Student: The target is small ribosomal subunit protein bS16 from Candidatus Tagabacteria.

Target sequence: MLKIRLQRVGRSKDPSFRLILTDSRKPPRSGKRLELLGSYDARRGSPQFKTERIKHWLSKGAQTSETANNLLVDAKIIEGKKKKVR

Starting antibody Fv: VH: QVHLVQSGAEVKEPGSSVTVSCKASGGSLEYVEISWVRQAPGQGLEWMGGIYLDDGQQTSAQRFQGRVTFTADESTTTVYMDLSSLRSDDTAVYYCARSGDDDDDDDDGDYLNALASWGQGTLVTVSS VL: EIVMTQSPATLSLSSGERATLSCRASRSVSIMLAWYQQKPGQAPRLLIYDASKRLTGFSARFAGSGSGTEFTLTISSLQSEDSAIYYCQQYFPVNNITFGQGTKVEIK

Tutor: Every structure and outcome here comes from computer prediction, with nothing measured in a lab.

Student: Numbering each chain sequentially, with HC for heavy and LC for light, what does HC D54Q/D55V do?

Tutor: It is predicted to be very damaging. In the template, our best design so far, both CDR-H2 aspartates form salt bridges with target R53, and HC D54 hydrogen-bonds to target H56. The variant has no reliable placement, plausibly because neutral side chains cannot balance the arginine's charge.

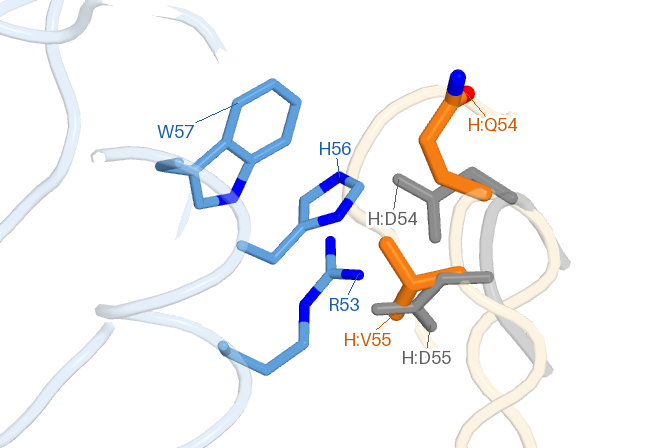
HC D54Q/D55V overlaid on the template's pose near target R53, H56 and W57, with old side chains gray, new ones orange and target residues blue. Dashes in these pictures mark polar contacts in a single prediction; a bond that most other predictions lack is treated as absent in the text.

Student: What about HC Y52K/D110E with LC Y91F/F92M?

Tutor: That comes out far behind in the prediction, with no dependable pose. HC Y52 hydrogen-bonds to target K50 and lies against R53, so a lysine there may be repelled. But LC F92, which rests on target S39 and Q48, also changes, as do two residues with marginal contacts, so the cause is uncertain.

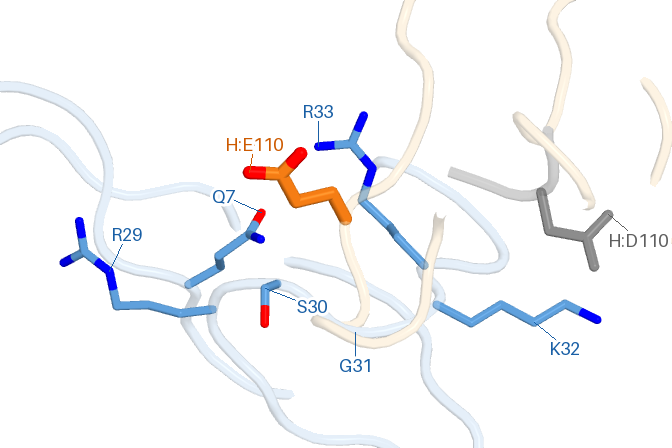
HC D110E overlaid on the template's pose near target R29, K32 and R33.

Student: And HC Y52D/D54Y/D55Y with LC Y91H?

Tutor: It is predicted to bind much worse, and its position is unresolved. The edits remove both acids that pair with target R53, along with the ring beside it. A new aspartate at HC 52 apparently cannot make up for the combined changes.

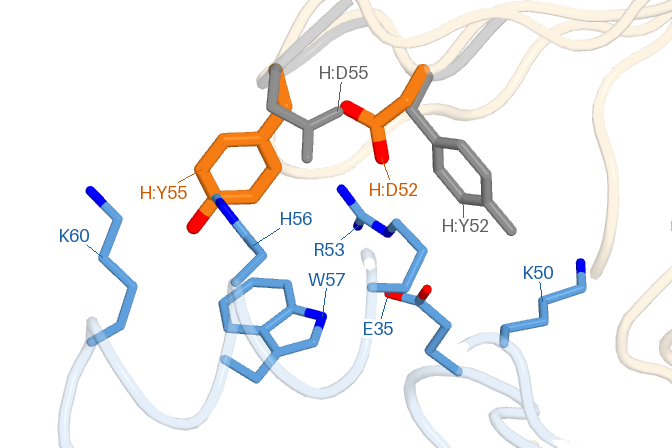
HC Y52D/D55Y overlaid on the template's pose near target K50, R53 and H56.

Student: How does HC Y52N/D110Q/Y111F with LC D50G fare?

Tutor: The prediction puts it far behind, without a convincing pose. Asparagine can hydrogen-bond but lacks tyrosine's reach and broad face. Meanwhile, glycine at LC 50, in CDR-L2, gives up a salt bridge with target R18. Either loss could matter.

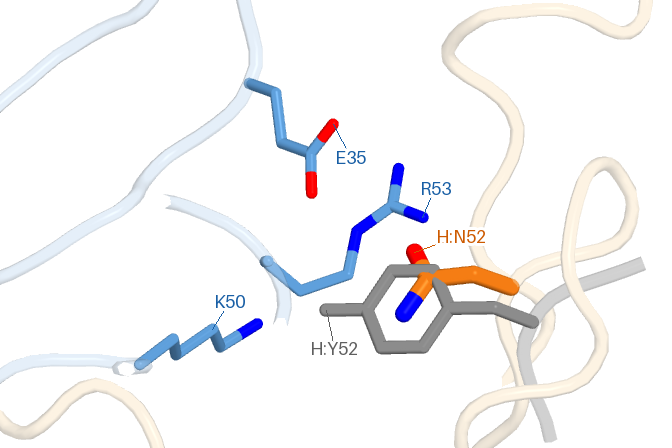
HC Y52N near target E35, K50 and R53.

Student: What happens with HC D54A and LC S30W/Y91W/P93T?

Tutor: The set is predicted to be severely damaging. In the template, LC S30 hydrogen-bonds to target S16, and LC P93 sits against target L36, G38, S39 and K50. Bulky tryptophans might crowd this surface, and HC A54 cannot pair with target R53, but no trustworthy pose emerges to test either idea.

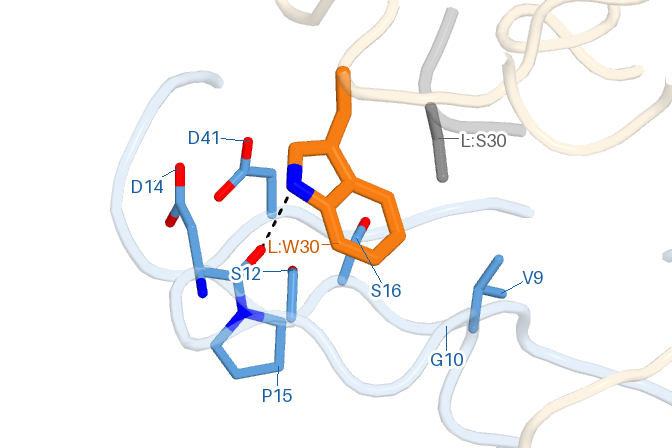
LC S30W near target V9, S16 and D41.

Student: Suppose we take HC E33Y/Y52L/Y111F/N113S?

Tutor: It is predicted to bind far worse, and the model cannot place it with confidence. Target K50 normally has a salt bridge from HC E33 in CDR-H1 and a hydrogen bond from HC Y52. Replacing both probably leaves the lysine poorly accommodated, though the two CDR-H3 edits may contribute.

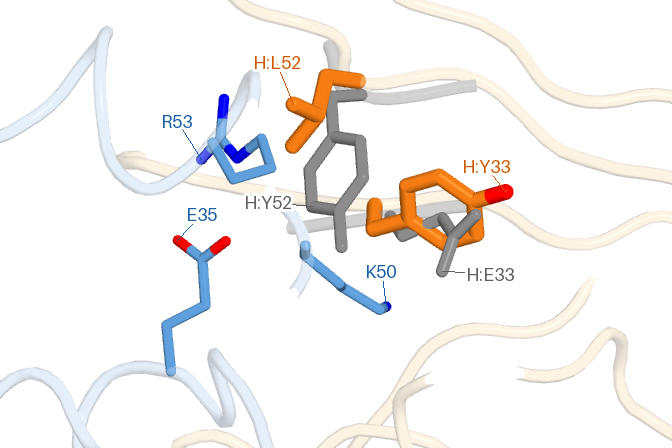
HC E33Y/Y52L overlaid on the template's pose near target E35, K50 and R53.

Student: How about HC E30R/Y111R/N113T with LC D50I?

Tutor: This falls far behind in the prediction, with its pose uncertain. HC E30 only grazes target R53 and W57, and HC Y111 has no lasting contact. Still, adding arginines while removing the acid that meets target R18 may suit this basic surface badly.

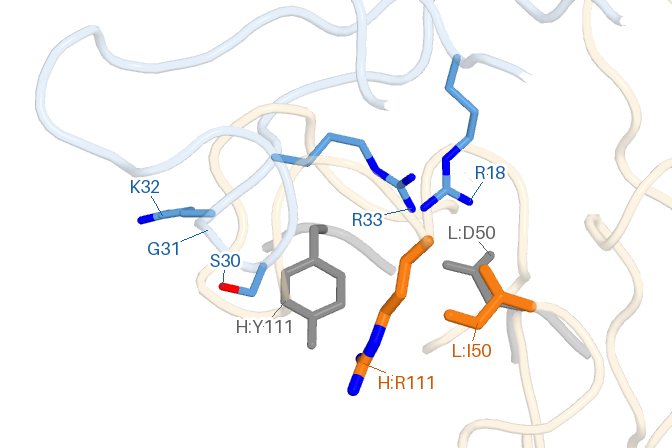
HC Y111R and LC D50I overlaid on the template's pose near target R18, K32 and R33.

Student: What of HC N113H with LC D50R?

Tutor: The pair is predicted to be highly damaging, leaving no credible pose. LC R50 would replace the salt bridge to target R18 with a like charge. HC N113 lies against target L36, where histidine could be too large. The two effects cannot be separated.

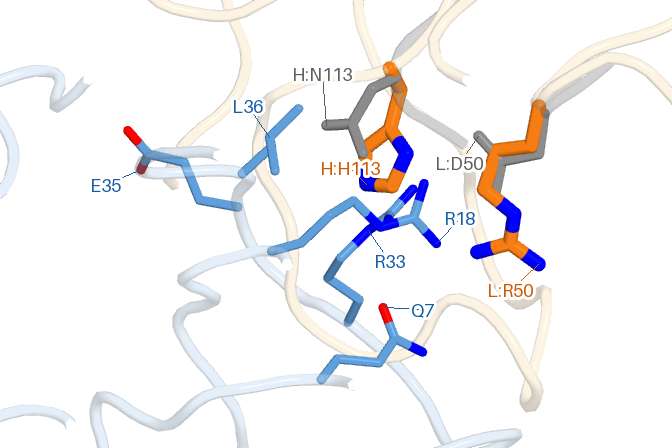
HC N113H and LC D50R overlaid on the template's pose near target R18 and L36.

Student: And HC Y31S/D110G with LC I31K/Y91R?

Tutor: Predicted binding is much worse, with no settled placement. HC Y31 covers a hydrophobic patch of target L21, L34 and W57, while LC I31 touches target V9. A small serine and a charged lysine are probably poor substitutes, and the other edits add further net positive charge.

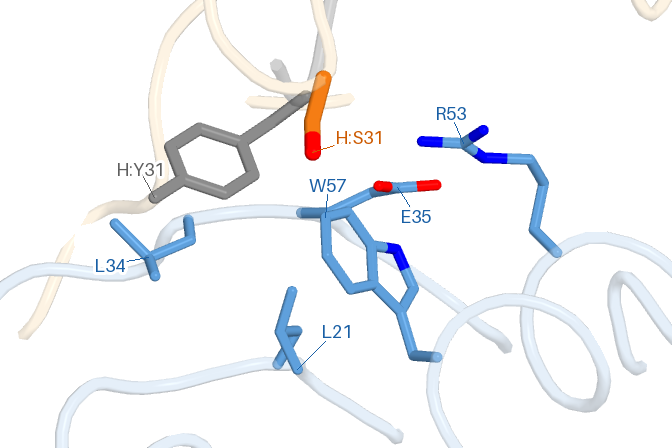
HC Y31S overlaid on the template's pose near target L21, L34 and W57.

Student: What does HC Y52D/D55R with LC D50Y/F92G give?

Tutor: It comes out a long way behind in the prediction. Acids facing target R53 and R18 disappear, one becoming an arginine, and the rings at HC 52 and LC 92 go too. Lost charge pairing and lost packing are both plausible causes, but the pose is too uncertain to say.

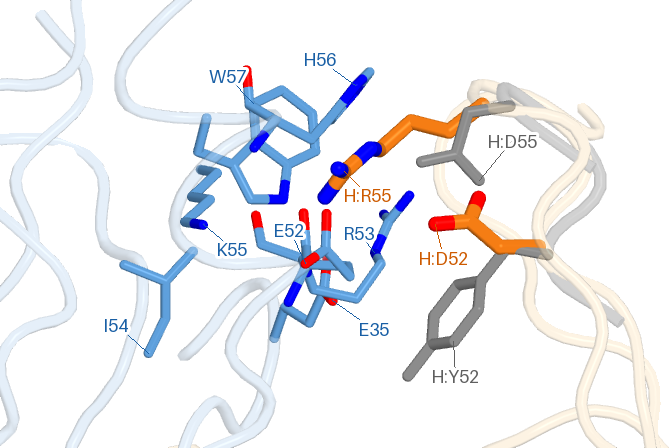
HC Y52D/D55R overlaid on the template's pose near target E52, R53 and H56.

Student: How does HC D101N/D108N/Y111P/N113G do?

Tutor: It is predicted to be advantageous and becomes the template. All these edits lie in CDR-H3. HC D101 had no stable contact, whereas the asparagine lies against target L34 and hydrogen-bonds to its backbone. The unchanged HC D102 now reaches target K32 and bonds to the backbone of R33.

HC 108 and 111 make no lasting contact before or after, and HC G113 largely lets go of target L36. Less charge in this acidic loop, plus the altered backbone preferences of proline and glycine, may help it settle along the target's strand. No single edit can be credited.

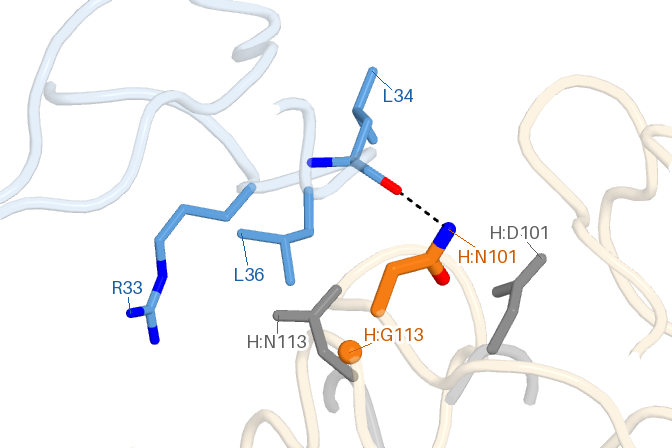
HC D101N/N113G near target R33, L34 and L36, with the old binder overlaid on the new pose.

Student: From there, what about HC Q57I/D102G/D103Y/D110R?

Tutor: The set is predicted to be tolerated, with little change, so the template stays. HC I57 keeps glutamine's packing on target E52 and R53 without its hydrogen bonds to their backbone. HC Y103 touches target L34, as the aspartate did.

The salt bridges from HC 102 and 110 to target R33 vanish, as do HC N101's bond to target L34 and HC L112's contact with target L36. However, HC G102 keeps the backbone pairing with R33 and bonds to target K32, while HC R110 bonds to target G31's backbone despite the like charge of R33 nearby. Those bonds may offset the losses.

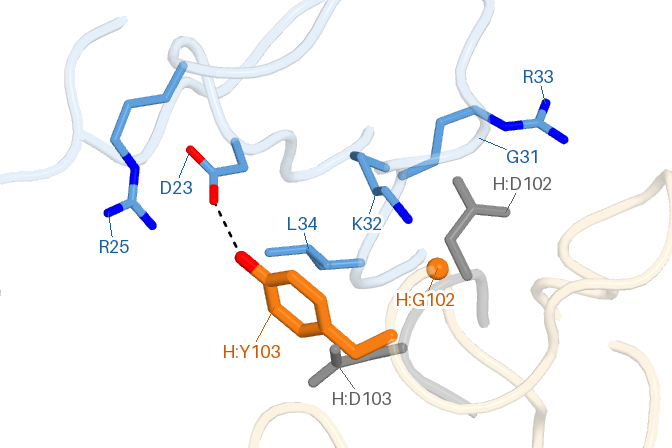
HC D102G/D103Y near target K32, R33 and L34.

Student: And HC Y52G/L112V?

Tutor: It is predicted to bind far worse, with no reliable pose. In this template, HC Y52 lies against target E35, K50 and R53, and HC L112 against target I20, R33, E35 and L36. Shrinking both probably leaves gaps, though neither edit is tested alone.

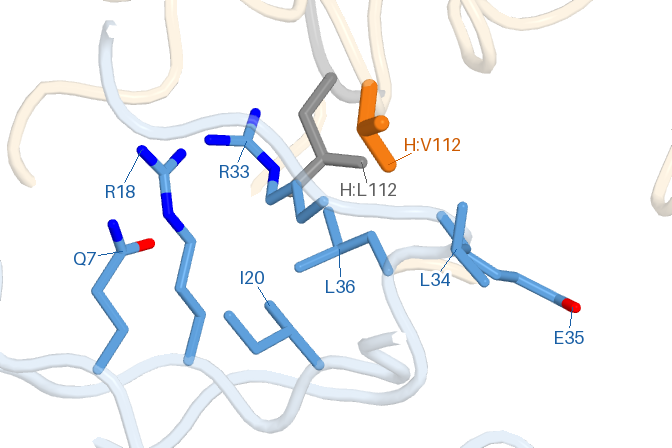
HC L112V near target I20, R33, E35 and L36.

Student: What is the effect of HC Q57I with LC P93D?

Tutor: It comes out ahead in the prediction and is carried forward as the template. HC I57 again trades hydrogen bonding for packing alone on target E52 and R53. LC D93, in CDR-L3, touches target Q48 just as the proline did. Elsewhere, HC D55 gains a hydrogen bond to target H56, and HC D103 leaves target L34. These contacts do not clearly explain the gain, and HC Q57I was also in a set that made little difference.

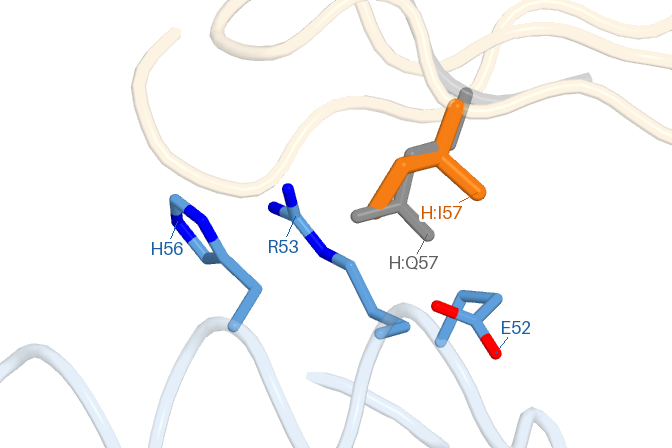
HC Q57I near target E52, R53 and H56.

Student: What about HC D107G/D110R?

Tutor: It is predicted to be tolerated, about level with the template, which is kept. HC 107 loses a faint contact with target P28. HC 110 exchanges its salt bridge with target R33 for a hydrogen bond to target R29's backbone, again suggesting that this bridge is replaceable.

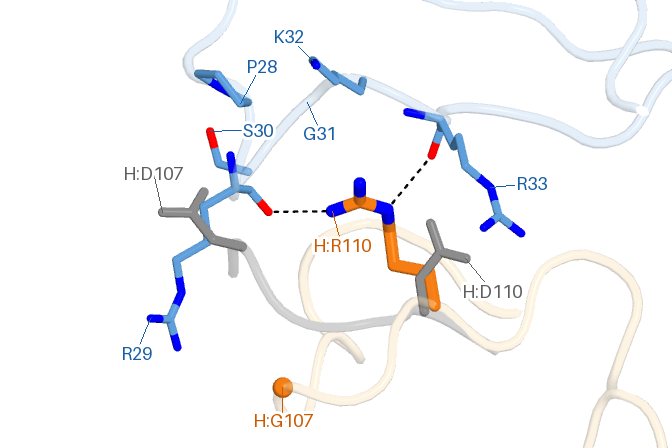
HC D107G/D110R near target P28, R29 and R33.

Student: Which design is best overall?

Tutor: The one carrying HC Q57I/D101N/D108N/Y111P/N113G and LC P93D. It is predicted to bind far better than the start, with a confidently modelled interface.

Its sequence: VH: QVHLVQSGAEVKEPGSSVTVSCKASGGSLEYVEISWVRQAPGQGLEWMGGIYLDDGIQTSAQRFQGRVTFTADESTTTVYMDLSSLRSDDTAVYYCARSGNDDDDDDNGDPLGALASWGQGTLVTVSS VL: EIVMTQSPATLSLSSGERATLSCRASRSVSIMLAWYQQKPGQAPRLLIYDASKRLTGFSARFAGSGSGTEFTLTISSLQSEDSAIYYCQQYFDVNNITFGQGTKVEIK

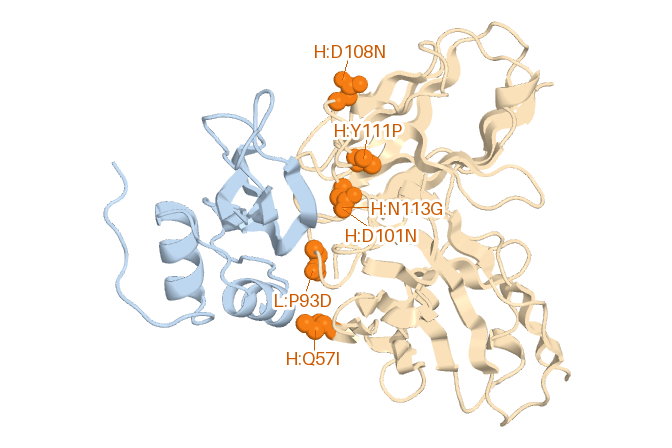
The whole final complex, with the target pale blue, the binder pale orange and side chains that differ from the start as orange spheres.

Student: So what does this target want from a binder?

Tutor: The predictions favor acids facing its basic residues: HC E33 at target K50, HC D54 and D55 at target R53, and LC D50 at target R18. They favor aromatic or hydrophobic cover too: HC Y31 on target L21, L34 and W57, HC Y52 beside target K50 and R53, HC L112 on target L36, and LC F92 and V94 on the surface around target S39 and F49.

CDR-H3 appears to do best hydrogen-bonding along the backbone of target K32 to L34, through HC N101, D102 and D104, while its salt bridges to target R33 look optional. Isoleucine fits at HC 57 and aspartate at LC 93.

The predictions argue against removing or reversing the acids at target K50, R53 and R18, replacing HC Y52, or shrinking the large packing residues. Since every trial combines edits, these are patterns across groups, and each position's own contribution remains an inference.